# A nanobody against the loop and helix surface of a DUF2635 protein

The surface covered by this nanobody, on a DUF2635 domain-containing protein from Pseudomonas, had two parts. Loops offered prolines and a phenylalanine for nonpolar contact, while a neighboring helix presented a tyrosine and positively charged arginines. Acidic loop residues completed the site. All structures, and all judgments of whether a change strengthened, weakened or maintained binding, came from computation rather than measurement.

Target sequence: MRVIATTDPVPMQPDHLNKKAGFIQPEPAEAVEVANTSYYQRRIAAGELRVIADTKSPGRSAKQTAKGVKQ

Starting nanobody: EVQLVESGGGLVQAGGSLRLSCAASGSISSFEYQRWYRQAPGKQRELVASISIFGDTYYVDSVKGRFTISRDNAENTLYLQMNSLKPEDTAVYYCWDKPADDDRDNYWGQGTQVTVSS

A model of the two together, with the target as the first chain:
């Protein structure tokens, strides 16, 4: 699932996919893909993270301004 | 219940250093991550630094290179080392704890005053 921080940066869990991320940033940073773990579900329930609707923004090259999505 | 108690605040000259401590007490000592916030009179509370249970840290730009957040897991104590203090760092500093318990939302300390004079 894709998430973004609501107001303040939220730490990422280290895992096989995101070992180097560190912190999920709020806007204007791009949403990040995370595993659906209980940690992230608690962050969402507390309002610290927001789930970005998965519209399958295909892997467009972020060649100019909007870093909308990644694969 | 968990109580967060800050200490180490005070009056210091510009260019000086202070080390803030935040001790957690009560029946729970686990956390998912912790933060320091500050609030100057008449201003919004702002983030200063954050540390995760995995040791990853985040700092706002205004304090990078001057402040260091750290944690002593054995003592269940959060620290903020503040070096090269400036008058603009004057504020009440709050520690903040996000517990691992899903019955809890978060805990705030009462705040400790830091005053930086020239």
């Amino acid at each position: 699932m894709r998430v973004i921080a609501t107001t303040d940066p939220v730490p990422m869990q280290p895992d096989h996919l995101n070992k180097k991320a560190g912190f999920i940033q709020p806007e204007p940073a791009e949403a990040v893909e995370v595993a659906n773990t209980s940690y992230y579900q608690r962050r969402i329930a507390a309002g610290e993270l927001r789930v970005i609707a998965d519209t399958k923004s295909p892997g467009r090259s972020a060649k100019q301004t909007a870093k909308g999505v990644k694969q | 219940e968990v109580q967060l108690v800050e200490s180490g605040g005070g009056l210091v000259q510009a260019g000086g250093s202070l080390r803030l401590s935040c001790a957690a007490s009560g029946s729970i000592s686990s956390f998912e991550y912790q933060r320091w916030y500050r609030q100057a009179p008449g201003k919004q509370r702002e983030l200063v630094a954050s540390i995760s249970i995995f040791g990853d840290t985040y700092y706002v730009d205004s304090v990078k290179g001057r402040f260091t957040i750290s944690r002593d897991n054995a003592e269940n104590t959060l620290y903020l080392q503040m070096n090269s203090l400036k008058p603009e760092d004057t504020a009440v500093y709050y520690c903040w704890d996000k517990p691992a318990d899903d019955d809890r939302d978060n805990y705030w300390g009462q705040g400790t005053q830091v005053t930086v004079s020239s």

Residues are numbered sequentially along each chain, not by an antibody scheme, and belong to the binder unless assigned to the target. Each round modified the best design so far, the incumbent, and substitutions were carried forward only if they improved on it.

## The loop face and the charged contacts

Round 1 tested Y58E+A100F. Y58, in CDR2, lay against target P9 and F23, while A100, in CDR3, grazed target R42. The predicted effect was to reduce binding relative to the starting design. The variant could not be placed reliably, so its contacts were unknown. A carboxylate would plausibly suit the nonpolar patch less well than an aromatic ring, although A100F may also have contributed.

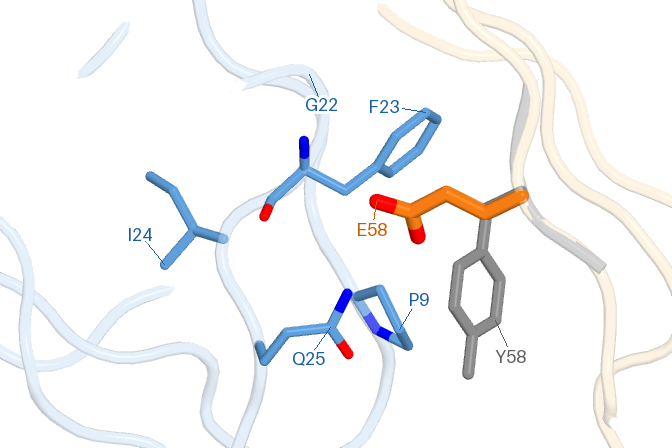
Y58E, overlaid on the earlier pose, is shown with the old side chain gray, the new one orange, and target residues including P9 and F23 blue. Dashes in these pictures mark polar contacts in a single prediction; the text follows the consensus of the predictions, so the two can differ.

Round 2 introduced R35K+K98Y. R35, in CDR1, formed a salt bridge with target D8 and a hydrogen bond to the backbone of target P9. K98, in CDR3, paired with target E48 while lying against the similarly charged target R43. Calculations indicated that the pair disfavored complex formation. No dependable structure emerged, but tyrosine cannot form lysine's salt bridge, which offered one possible explanation.

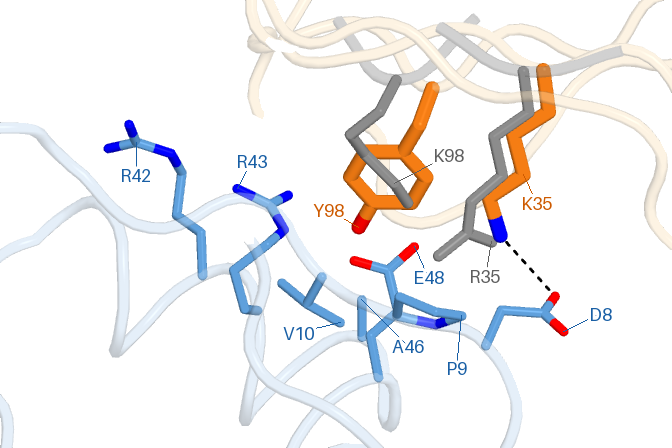
R35K+K98Y is shown with target D8, P9, R43 and E48.

Round 3 made D56T+T57L in CDR2, where both original residues brushed target F23 and D56 also brushed target G22. With these in place, the target was predicted to be engaged about as well as by the incumbent. Both new side chains remained peripheral, which probably explained the tolerance. A new contact between F54 and target Y39 brought no evident net benefit.

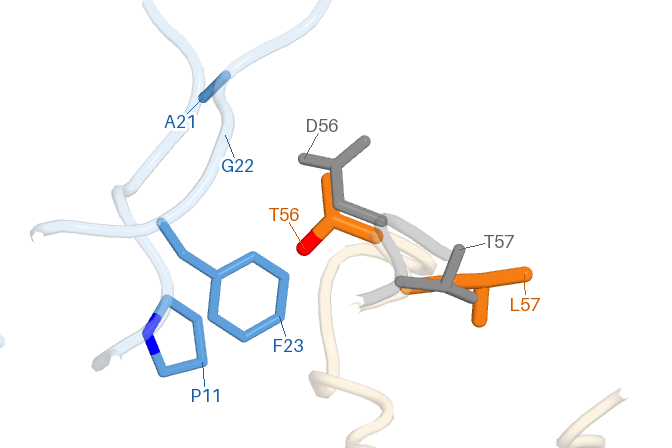
D56T+T57L is shown with target P11, A21, G22 and F23.

Round 4 examined E32D+A100N. E32, in CDR1, rested on target Y39 and formed salt bridges with target R42 and R43, whereas A100 scarcely reached the helix. Adding the pair was expected to make little difference to binding. Aspartate preserves the negative charge, but the variant's placement was too uncertain to show whether the bridges survived.

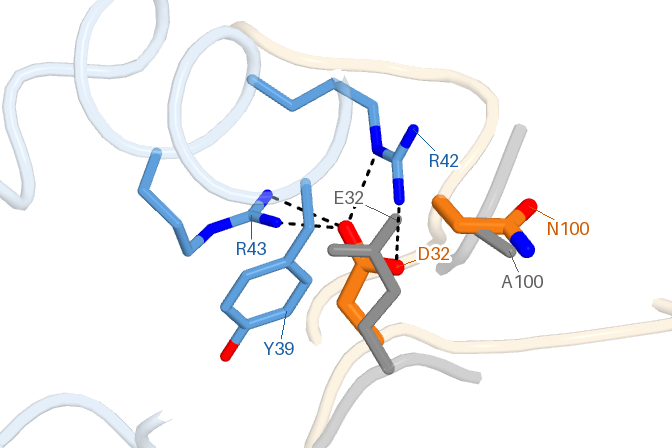
E32D+A100N is shown with target Y39, R42 and R43.

## The target helix and the CDR2 tip

Round 5 tested D56S+D103P. D56 lay at the margin of the target loop, and D103, in CDR3, had no consistent partner. The computed effect was to improve binding, and this variant became the incumbent.

P103 now sat against target R42 and A45, while S56 still made only glancing contacts. F54 gained contact with target M12 and Y39, and framework L47 lost contact with target D8. Proline may have stiffened CDR3 while offering the helix a compact nonpolar surface, but neither substitution was tested alone.

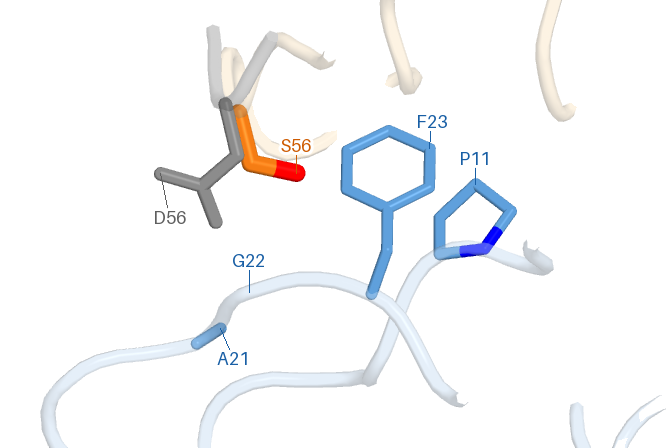
D56S is shown with target P11, A21, G22 and F23.

Round 6 introduced F54W+K98R. F54, in CDR2, covered target M12, Q13, P14 and Y39, and K98 paired with target E48. Calculations indicated that the change was roughly neutral toward complex formation. Both replacements kept those partners, but R98 pressed against the positive target R43. Y33 fitted less closely against target E48, and P103 lost target A45. The substitutions may each have been neutral, or their effects may have canceled.

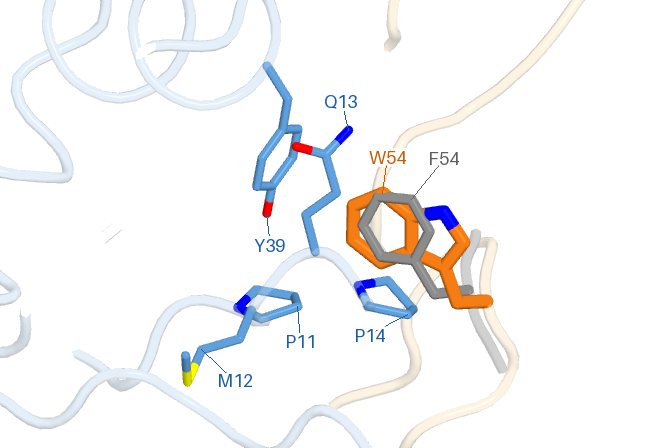
F54W is shown with target M12, Q13, P14 and Y39.

Round 7 made T57V, at a residue that only skimmed target F23. With valine in place, modelled engagement was about equal to the incumbent's. V57 made the same light contact, suggesting that the threonine hydroxyl contributed little.

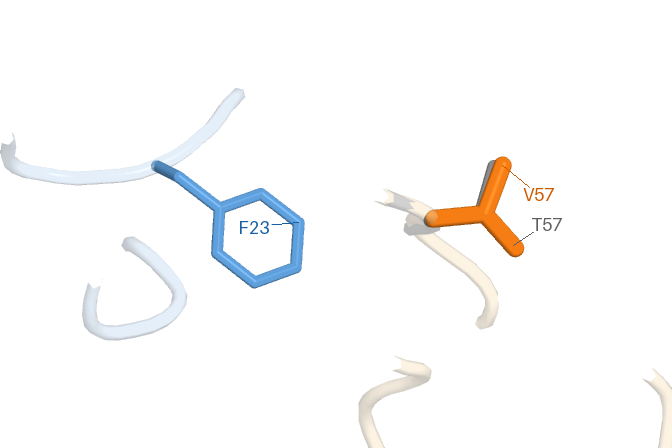
T57V is shown beside target F23.

Round 8 combined E32D+F54W. E32 met target Y39, R42 and R43, while F54 spanned the target's M12 to P14 segment and Y39. Adding both was predicted to tighten binding, and the variant became the incumbent.

D32 kept the salt bridges and now nestled against target R43, while W54 retained the phenylalanine's partners. S56 gained a hydrogen bond to the backbone of target A21, and L47 regained target D8. A shorter acid and a broader ring may together have seated the binder better. Each had appeared earlier in a neutral pair, so neither could be credited alone.

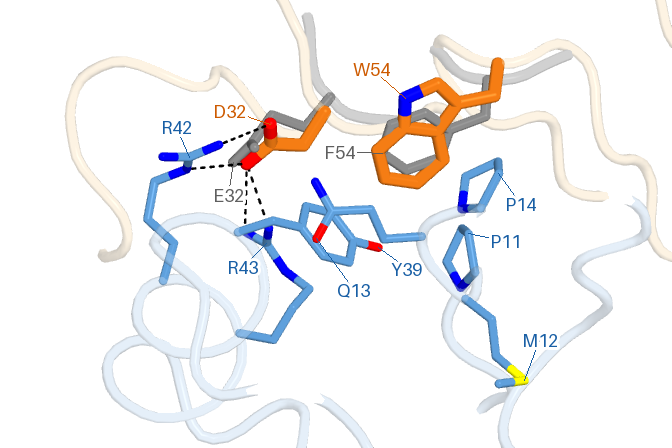
E32D+F54W is shown with target M12, P14, Y39, R42 and R43.

Round 9 tested W54I+S56V, altering the ring that spanned loop and helix and the serine bonded to target A21. The predicted effect was to reduce binding. I54 contacted target P14, D15 and H16, having left target M12, Q13 and Y39. V56 met target K19 and F23 without the hydrogen bond, and I53 reached target P14. These new contacts apparently did not compensate, perhaps because a branched side chain cannot cover the same surface as a flat ring.

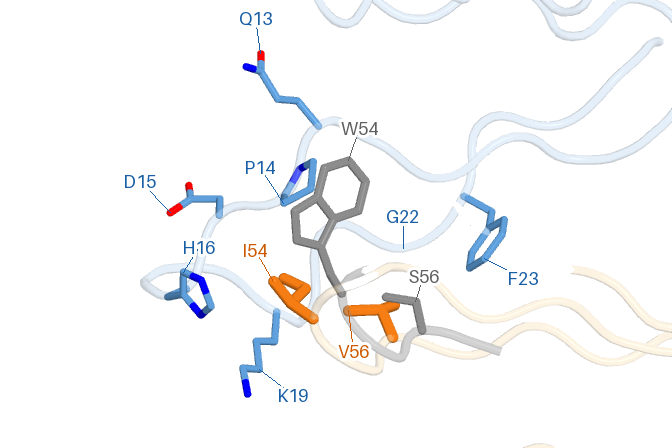
W54I+S56V is shown with target P14, D15, H16, K19 and F23.

## Around the target's loop prolines

Round 10 introduced R35Y+T57I. R35 still bonded to target D8 and P9, and T57 lightly touched target F23. Calculations indicated that the pair strongly disfavored complex formation. Y35 kept the backbone hydrogen bond but lost the salt bridge, and D32, Y33 and L47 lost close packing against target R43, E48 and D8, respectively. Because I57 stayed peripheral, at a position that had tolerated similar residues, the likelier cause was a rigid ring at 35 disturbing the wider fit.

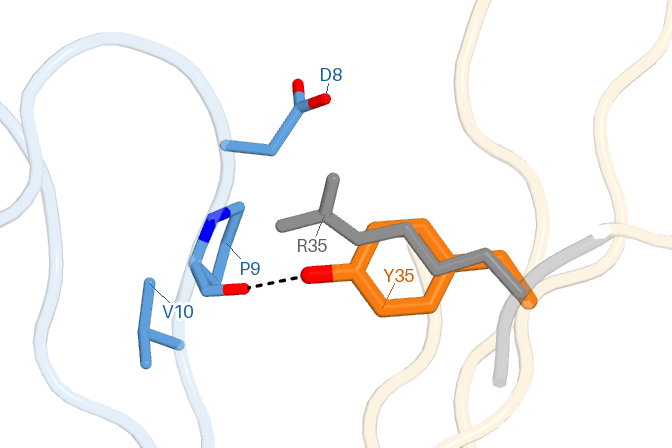
R35Y is shown with target D8, P9 and V10.

Round 11 examined S52T+S56T in CDR2. S52 sat against target P11, and S56 bonded to the backbone of target A21. With both threonines in place, predicted engagement was far worse than the incumbent's. No reliable arrangement was obtained. Threonine at 56 had been tolerated in round 3, so suspicion fell on the added methyl group at 52, where space may have been tight.

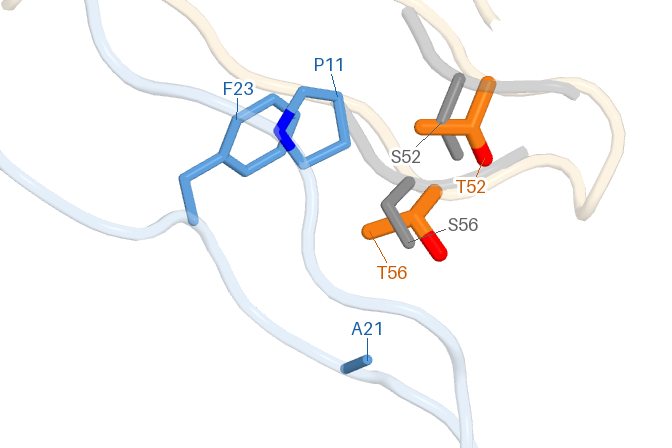
S52T+S56T is shown with target P11, A21 and F23.

Round 12 made S56M+P103Q, replacing the serine bonded to target A21 and the proline resting on target R42 and A45. Adding these was expected to weaken binding. M56 exchanged the hydrogen bond for contact with target P14, and Q103 only grazed target R42. Reduced contact with the helix was a plausible cause, though it could not be separated from the added bulk at 56.

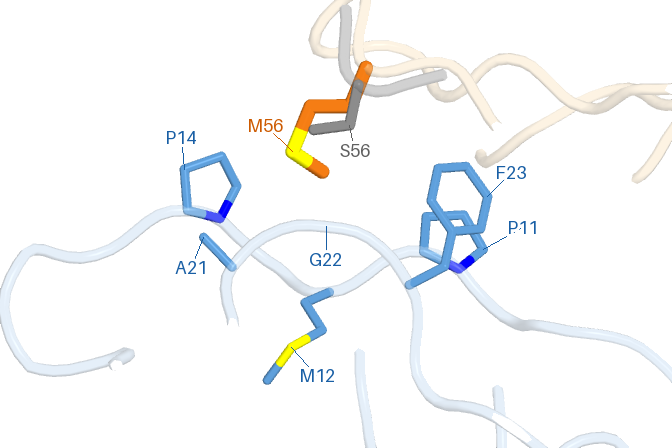
S56M is shown with target P11, P14, A21 and F23.

Round 13 tested Y33T+Y58I. Y33, in CDR1, lay among target P11, R43 and E48, hydrogen bonding to the glutamate, while Y58 covered target P9 and F23. The computed effect was to reduce binding sharply. The new contacts could not be established, but removing both rings probably sacrificed much of the surface that complemented the target's prolines.

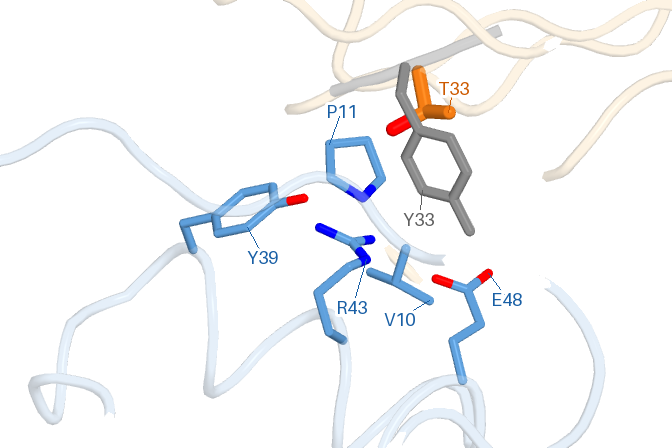
Y33T, overlaid on the earlier pose, is shown with target P11, Y39, R43 and E48.

Round 14 introduced R35S alone, replacing the arginine that bonded to target D8 and the backbone of target P9. Calculations indicated that it favored complex formation, and the variant became the incumbent.

S35 had no persistent target contact. P103 gained target A46, while S56 lost its hydrogen bond to target A21. These contacts did not readily explain the gain. A small residue may have relieved crowding or avoided the cost of stripping water from a charge, which can outweigh a salt bridge. Crowding would also fit the earlier results with lysine and tyrosine, although both had accompanied other substitutions.

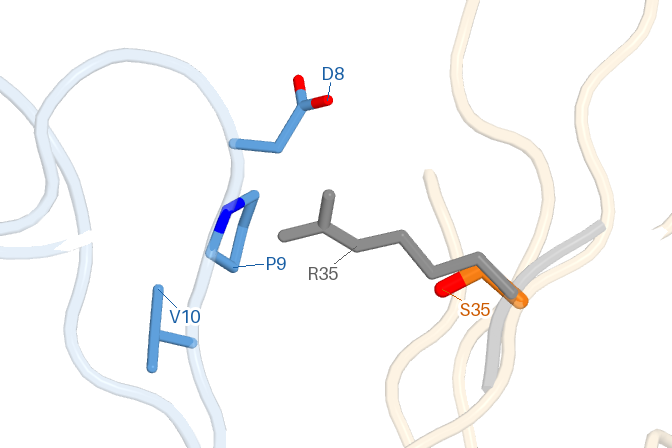
R35S is shown with target D8, P9 and V10.

Round 15 examined Y33V+Y58R, again replacing the tyrosine at target P11, R43 and E48 and the one at target P9 and F23. With this pair in place, the target was predicted to be engaged far less well. The binder's position was unresolved. Valine lacks tyrosine's reach and hydroxyl, and arginine brings charge to a nonpolar patch, so either could have been responsible.

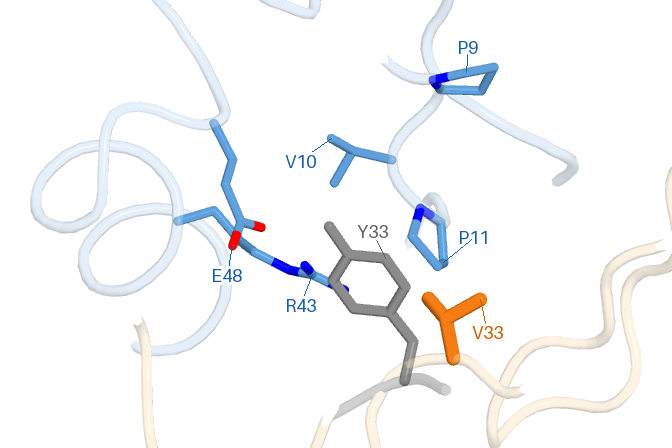
Y33V is shown with target P9, P11, R43 and E48.

Round 16 made S52D, at the serine lying against target P11. Adding it was expected to make binding much weaker. D52 still met that proline and S56 gained target F23, but D32 and Y33 lost packing against target R43, as did Y33 against target E48. A larger, charged group beside the proline probably shifted the binder, consistent with the tight space suspected in round 11.

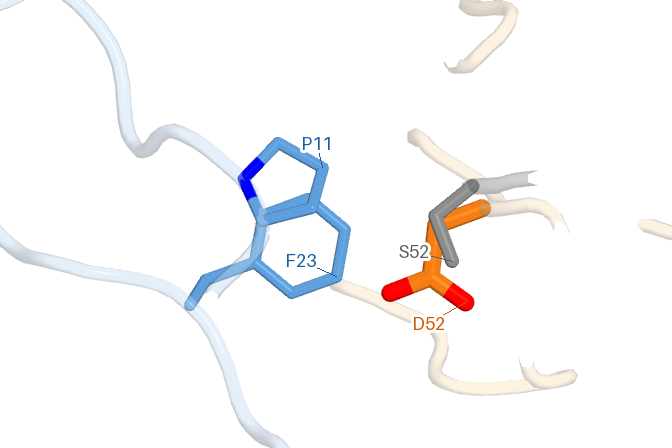
S52D is shown with target P11 and F23.

## The interface as a whole

The best design was that of round 14, carrying E32D+R35S+F54W+D56S+D103P. It was predicted to bind far better than the starting nanobody, with moderate confidence in the modelled interface.

Final sequence: EVQLVESGGGLVQAGGSLRLSCAASGSISSFDYQSWYRQAPGKQRELVASISIWGSTYYVDSVKGRFTISRDNAENTLYLQMNSLKPEDTAVYYCWDKPADDPRDNYWGQGTQVTVSS

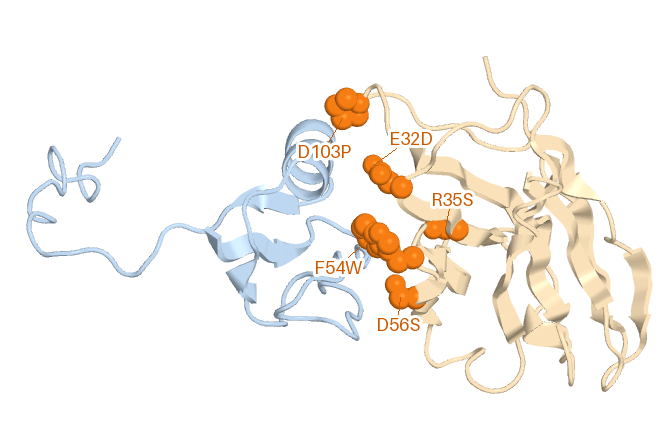
The final complex is shown with the target pale blue, the binder pale orange, and side chains that differ from the start as orange spheres.

On the target's loops, the predictions favored aromatic side chains: Y33 against target P11 and hydrogen bonded to target E48, W54 reaching from target M12, Q13 and P14 to the helix, and Y58 over target P9 and F23. Framework Y37 and L47 met target D8, and S50 met target F23, but these positions were never varied.

Around the helix, the favored design placed an acid at 32 against target R42 and R43, a base at 98 against target E48, and proline at 103 against target R42, A45 and A46. These preferences, like the aromatic ones, rested on paired substitutions. Single substitutions supported small, neutral serines at 35 and 52, and suggested that position 57 was tolerant.

The predictions argued against removing the aromatic rings, adding bulk or negative charge at 52, and, less certainly, placing larger hydrophobic residues at 56. They also disfavored a large side chain at 35, even one that formed a salt bridge with the target.